Client: What surface does my minibinder cover on this nodulation protein from Hyphomicrobiales?

Target: MLQLQKTPRLQERLVELLLGSELVLKGSSWGRGALLGHDPHRAALLAGGIWHARSVLKLVSKHDLAPLIGNIGAEAHAFAIRHVSSAVETQLIVDPEQLSQRIAHDGYACLGAFLKRASELDRTRVLLCLPVGTAAESPAAEHHKAAGQLMSLVMTHLAAETRPA

Starting binder: HESELEKLLSRILYNAKINPDIKKYIKEIVEKLIEEVEKAFKNSKRYKEKKAEIQKFRKFWDEDAESIVAALWLFAEILDED

Structure prediction before any mutation:
Amino acid sequence: MLQLQKTPRLQERLVELLLGSELVLKGSSWGRGALLGHDPHRAALLAGGIWHARSVLKLVSKHDLAPLIGNIGAEAHAFAIRHVSSAVETQLIVDPEQLSQRIAHDGYACLGAFLKRASELDRTRVLLCLPVGTAAESPAAEHHKAAGQLMSLVMTHLAAETRPA
Amino acid sequence: HESELEKLLSRILYNAKINPDIKKYIKEIVEKLIEEVEKAFKNSKRYKEKKAEIQKFRKFWDEDAESIVAALWLFAEILDED
Repeated sequence: MLQLQKTPRLQERLVELLLGSELVLKGSSWGRGALLGHDPHRAALLAGGIWHARSVLKLVSKHDLAPLIGNIGAEAHAFAIRHVSSAVETQLIVDPEQLSQRIAHDGYACLGAFLKRASELDRTRVLLCLPVGTAAESPAAEHHKAAGQLMSLVMTHLAAETRPA
Repeated sequence: HESELEKLLSRILYNAKINPDIKKYIKEIVEKLIEEVEKAFKNSKRYKEKKAEIQKFRKFWDEDAESIVAALWLFAEILDED
């Protein structure tokens, strides 16, 4: 009865297929997809949160926290604090709107660097699901250096939600 | 104003033209969509009207990436009805 969305729109269904969750069930030669069916926007915010976790930790007032959490979500906020020892950025960003923008930018860049490790097919499957012009298309050297560690934490977090711990 | 679907299909077309592995993969996605649409909409007037056109484009999927994307547009017309 909760299937009020009787038929997904083509865009929504294409994104589901491109991310690979359905093709894993078919036993396809395409593999499981680089993000195992998870939302690339969510993965990016989790990675960017860790990247800037030192700044996230310093924003403690309600005045600062409300806009930060509003922009990146409570999950990314808590995840960043949990993993502050893995933070990359050392310069503190005190403005919550600027911090949110940098979290998104550096998170997408980490995702893009991580995708370079996947097959060209799997990388393209994810990039087709993202808006044009994100930092996932143009990671810098610093993102390539850190992406393996940060995205490993992200993927472990996402996998725990799909299986009971 | 280009819709998000139009942007996605344009990117699919571009990548399918330059990458045979993407072309093959998108062909398999379209076959999966055909199965889903046939199961969900076999009695739909809109599907029945578009079925012949979809089958026509399938004849050329190995030769022409535009035929794959044209079939995806017809699925949009079937799936996005209000």

Consultant: A leucine-rich helical patch, including target L10, L14, L17, L121 and L128, bordered by arginines and W30. All structures and outcomes here are computed, not measured. Each step is compared with the reference, the best design so far.

Client: Binder L5 rests on target L10 and Q11, hydrogen bonding to Q11 through its backbone, while binder L8 meets target L14 and L128. Good or bad for binding: L5→Y with L8→I?

Consultant: Very bad, by prediction. No reliable bound arrangement emerges, so contacts cannot explain the loss, and neither replacement can be singled out.

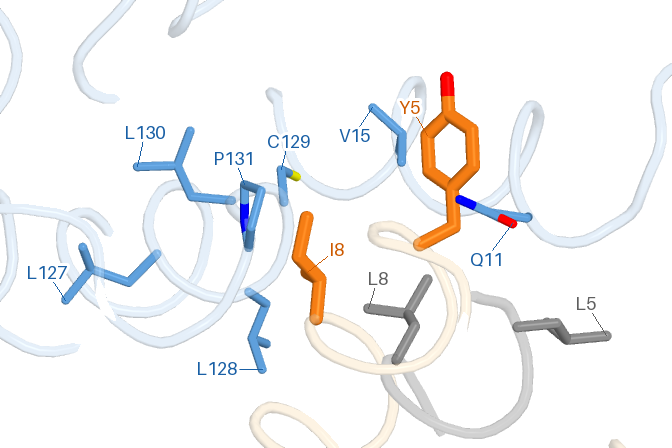
L5→Y and L8→I overlaid on the reference pose near target Q11 and L128, with old side chains gray, new ones orange and target residues blue. The close-ups each come from a single predicted structure, whose polar contacts are dashed; a bond that most other predictions lack is treated as absent in the text.

Client: Binder E4 grazes target Q11, and binder I18 has no steady contact. What verdict would you give E4→D with I18→K?

Consultant: Favourable; predicted binding goes up, and both enter the reference. Neither gains a contact, although binder I29 and K32 now reach target L23. The cause is unclear.

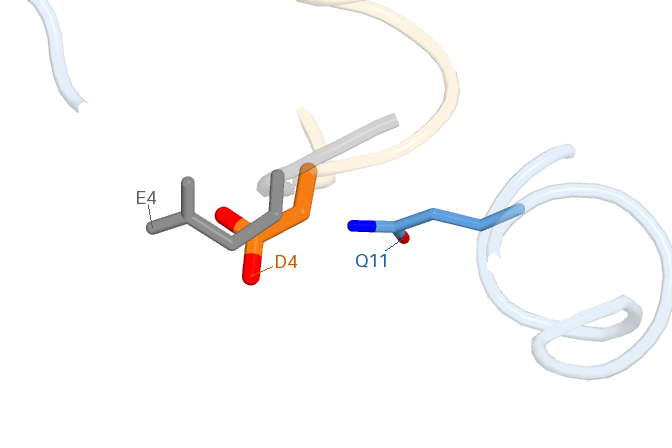
E4→D beside target Q11.

Client: Binder R11, in helix 1, hydrogen bonds to the backbone of target L127, L128 and L130 and leans on V132. Can I order R11→N without worrying about losing binding?

Consultant: No, binding is expected to drop. Asparagine only brushes target L128 and V132, probably being too short to make those bonds.

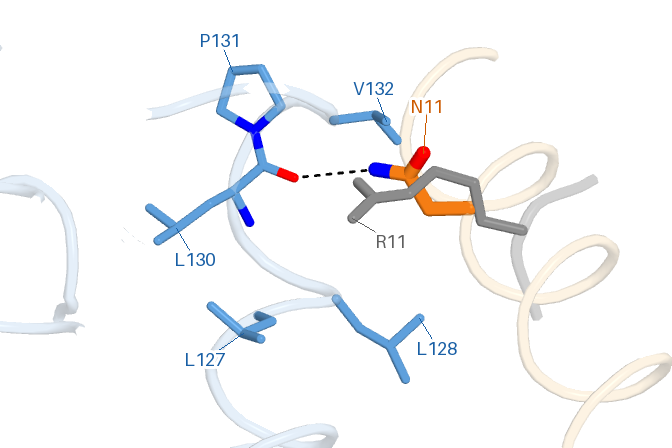
R11→N near target L127, L128, L130 and V132.

Client: Binder N19, in a loop, skims target E120, and binder L79, in helix 4, sits against target L10. Good or bad: N19→D with L79→F?

Consultant: Bad, with a large predicted loss. Binder F79 keeps that contact and adds a backbone hydrogen bond to target R9. The aspartate may repel target E120, but this step cannot separate the replacements.

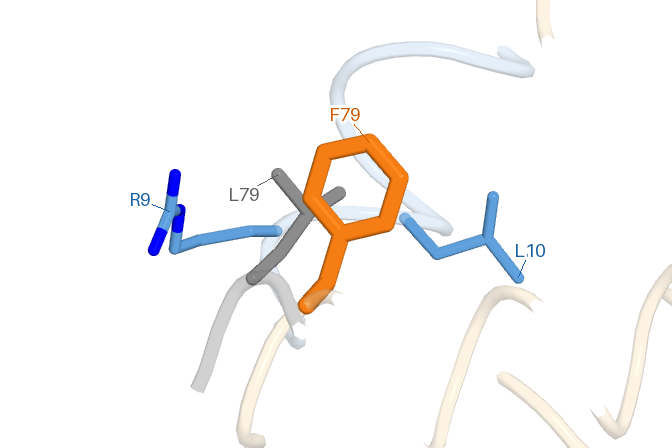
L79→F beside target R9 and L10.

Client: Binder Y25, in helix 2, nestles among target L18, L23, W30, L121 and R125, hydrogen bonding to R125 and the L17 backbone. Your verdict on Y25→A?

Consultant: Strongly unfavourable; modelled binding falls steeply. The binder shifts, and alanine scarcely reaches target L25 and L121. Removing the ring and hydroxyl probably removes an anchor.

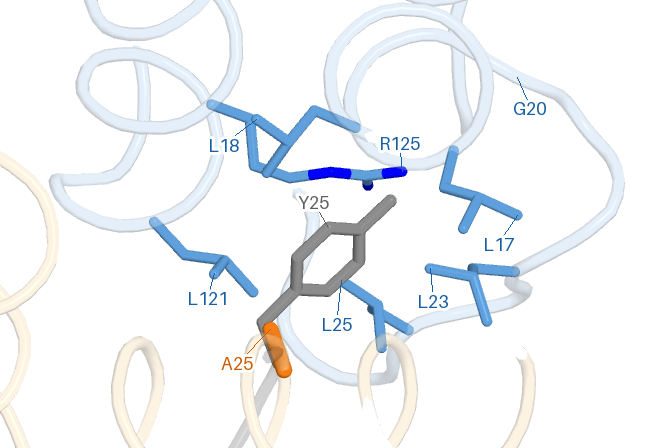
Y25→A among target L17, L23, L121 and R125.

Client: Back to binder L79, against target L10. Can I safely order L79→F alone?

Consultant: Yes, binding is predicted to improve, and this becomes the reference. The backbone bond to target R9 appears again, and binder F75 joins F79 on target L10, plausibly covering that leucine better. This implicates N19→D in the earlier loss.

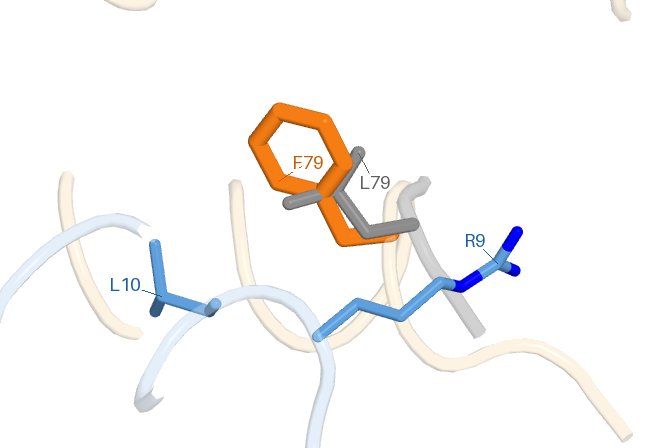
L79→F with target R9 and L10.

Client: Binder I22, in helix 2, touches target L121 and T124. Good or bad: I22→V?

Consultant: Good, in the prediction, so the reference takes it. Valine keeps both contacts, while binder D21, K24 and F79 gain contacts with target L121, W30 and R9, respectively. A smaller side chain may let the helix settle closer.

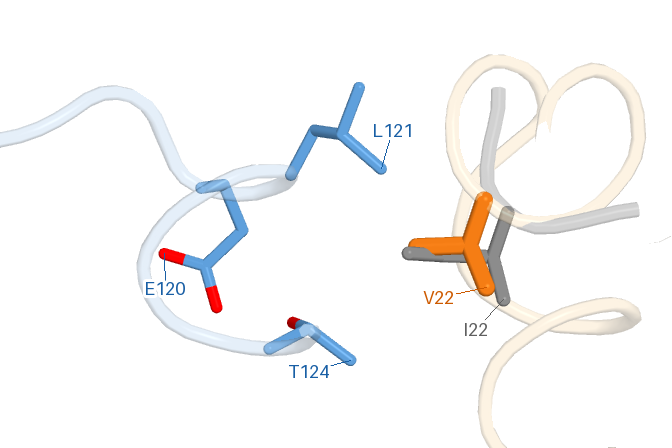
I22→V near target L121 and T124.

Client: Binder Y25 bridges target L17 and R125, and binder I29 lies on target L17 and L18. What is your verdict on Y25→H with I29→V?

Consultant: Unfavourable; computed binding drops sharply. Histidine loses both hydrogen bonds and contact with target L18 and W30, while valine trades target L18 for L23. Either could contribute.

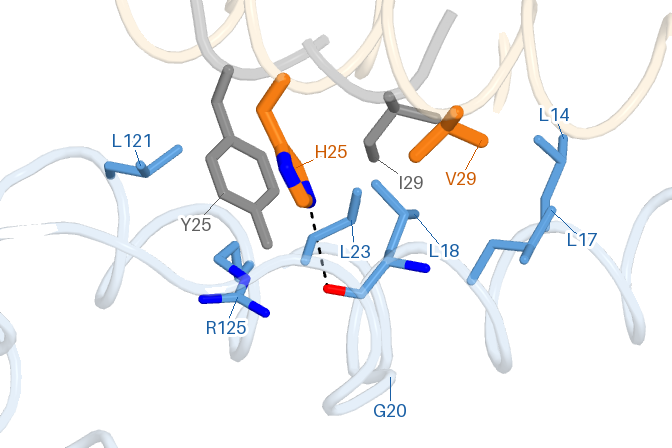
Y25→H and I29→V among target L17, L18, L23 and R125.

Client: Binder W73, in helix 4, has no steady partner, unlike I29 on its target leucines. Can I order I29→V with W73→Y without losing binding?

Consultant: No, a large drop is predicted. Tyrosine reaches target L4, and valine again swaps target L18 for L23. Both losing pairs share I29→V, which makes it suspect without isolating it.

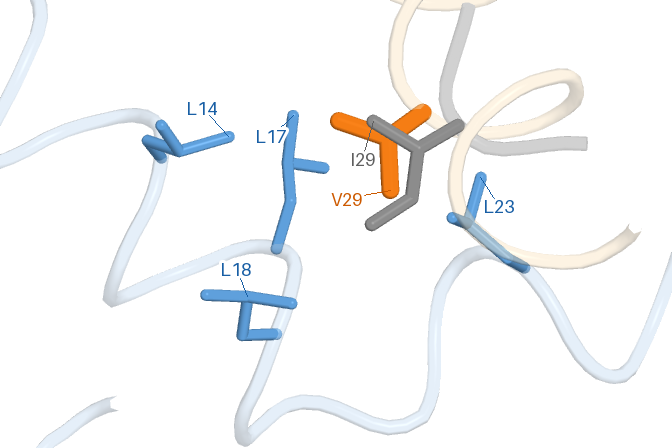
I29→V near target L17, L18 and L23.

Client: Binder L8, in helix 1, lies against target L14 and L128. Good or bad: L8→T?

Consultant: Bad; predicted binding is far weaker. Threonine leaves both leucines and hydrogen bonds to target Q11. That polar bond apparently cannot repay the lost hydrophobic contact.

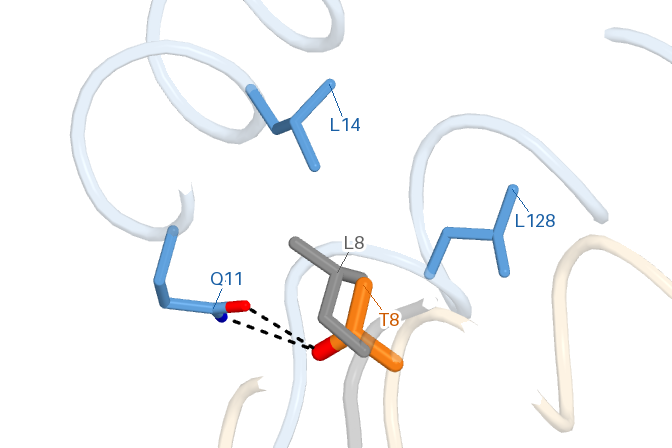
L8→T beside target Q11, L14 and L128.

Client: Binder Y25 bonds to target R125 and the L17 backbone. How would you judge Y25→H alone?

Consultant: Very unfavourable for modelled binding, even without I29→V. Here histidine bonds to target R125 but misses L17, L18 and W30. It seems too short to span the pocket.

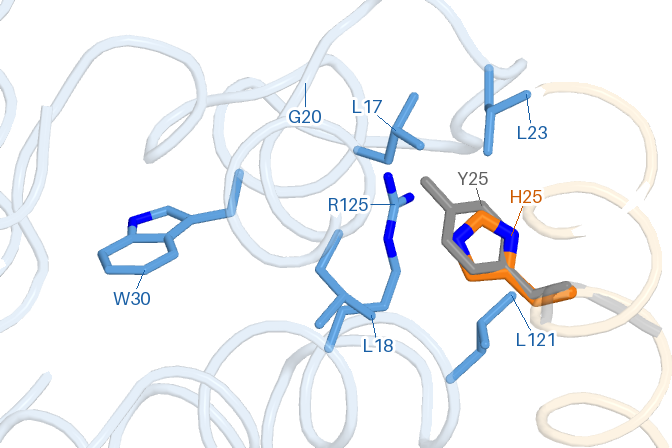
Y25→H among target L17, L18, W30 and R125.

Client: Binder N15, in helix 1, rests on target T124. Is N15→H safe to order?

Consultant: No, expected binding declines. Histidine keeps that contact, while others rearrange: binder D21 and K24 lose theirs, and binder F41 and D80 gain some. No clear cause stands out.

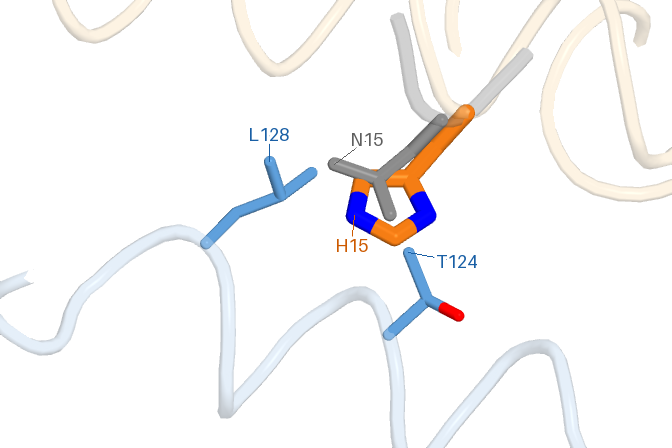
N15→H near target T124 and L128.

Client: Binder R11 grips the target backbone around L128, and binder D21 touches target L121. Good or bad: R11→N with D21→A?

Consultant: Bad, by a wide predicted margin. Asparagine touches target L128 without the backbone bonds, and alanine hardly reaches target L121. Both losses may matter.

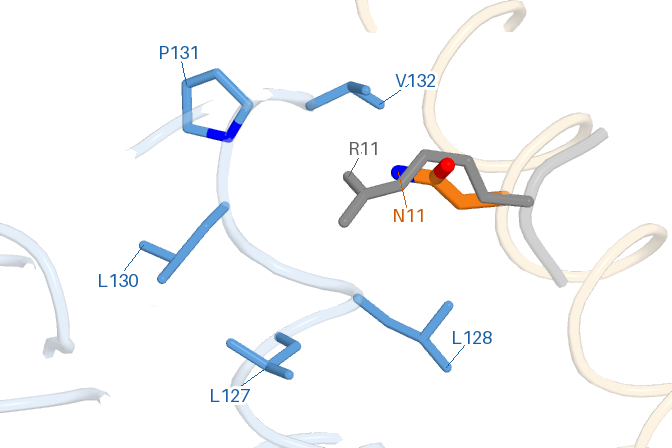
R11→N beside target L127, L128 and L130.

Client: And your verdict on R11→N alone in this reference, where arginine makes those same bonds?

Consultant: Unfavourable; computed binding goes down, though less than with the pair. The backbone bonds vanish again, and the milder loss suggests D21→A adds harm in that pairing.

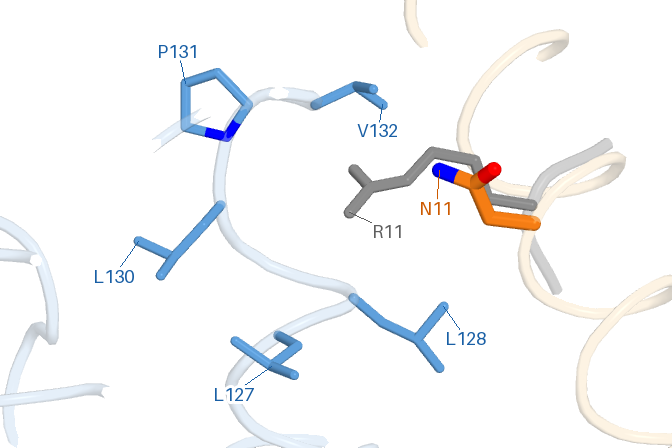
R11→N with target L128, L130 and V132.

Client: In helix 2, binder I26 grazes target L18, and binder L33 lightly meets target L10, R13, L14 and L17. Can I order I26→V with L33→F without worry?

Consultant: No, binding is predicted to fall heavily. The binder has no dependable placement, so there are no contacts to explain why or to divide the blame.

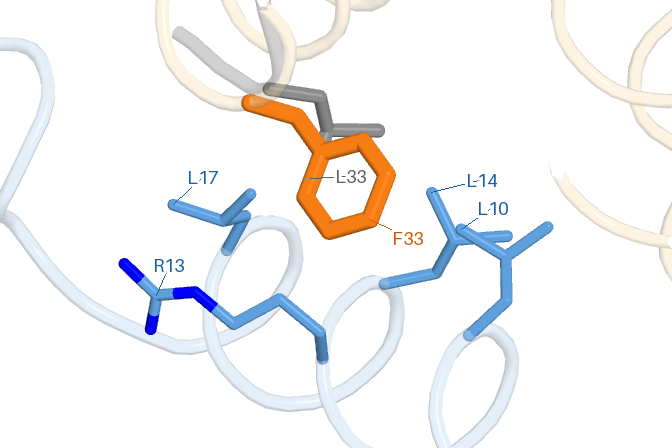
L33→F overlaid on the reference pose near target L10, R13, L14 and L17.

Client: Which design comes out best?

Consultant: The one carrying E4→D, I18→K, I22→V and L79→F. It is predicted to bind far better than the start, with a confidently modelled interface.

Final binder: HESDLEKLLSRILYNAKKNPDVKKYIKEIVEKLIEEVEKAFKNSKRYKEKKAEIQKFRKFWDEDAESIVAALWLFAEIFDED

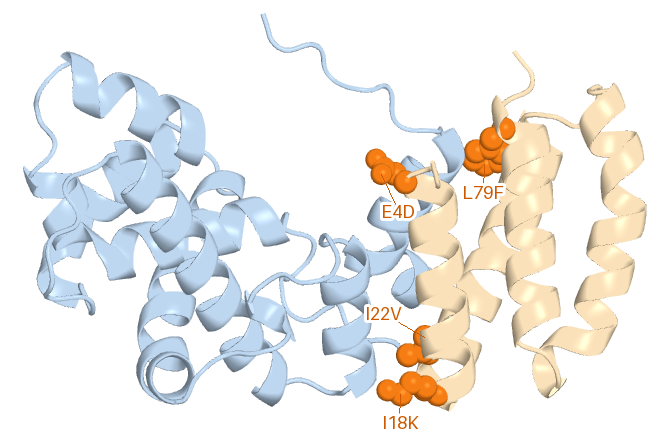
The final complex, with the target pale blue, the binder pale orange and side chains that differ from the start as orange spheres.

Client: So what does this target want from a binder?

Consultant: The predictions favour hydrophobic cover for its leucines, secured by hydrogen bonds from side chains with enough reach. On the binder, that means tyrosine at 25 to bridge target L17 and R125, leucine at 8 against target L14 and L128, and arginine at 11 for the target backbone around L128.

Size preferences are local. Binder position 79 does better with the larger phenylalanine beside target L10, position 22 with the smaller valine beside target L121, and position 15 with asparagine than with histidine. Binder D4 and K18 have support only as a pair.

The predictions argue against shortening binder R11 or Y25, putting polar threonine at 8, and probably placing an acid at 19 near target E120 or trimming binder D21. Replacements at binder L5, I26, I29, L33 and W73 appear only in losing pairs, so keeping those residues is prudent, though their individual roles remain unsettled.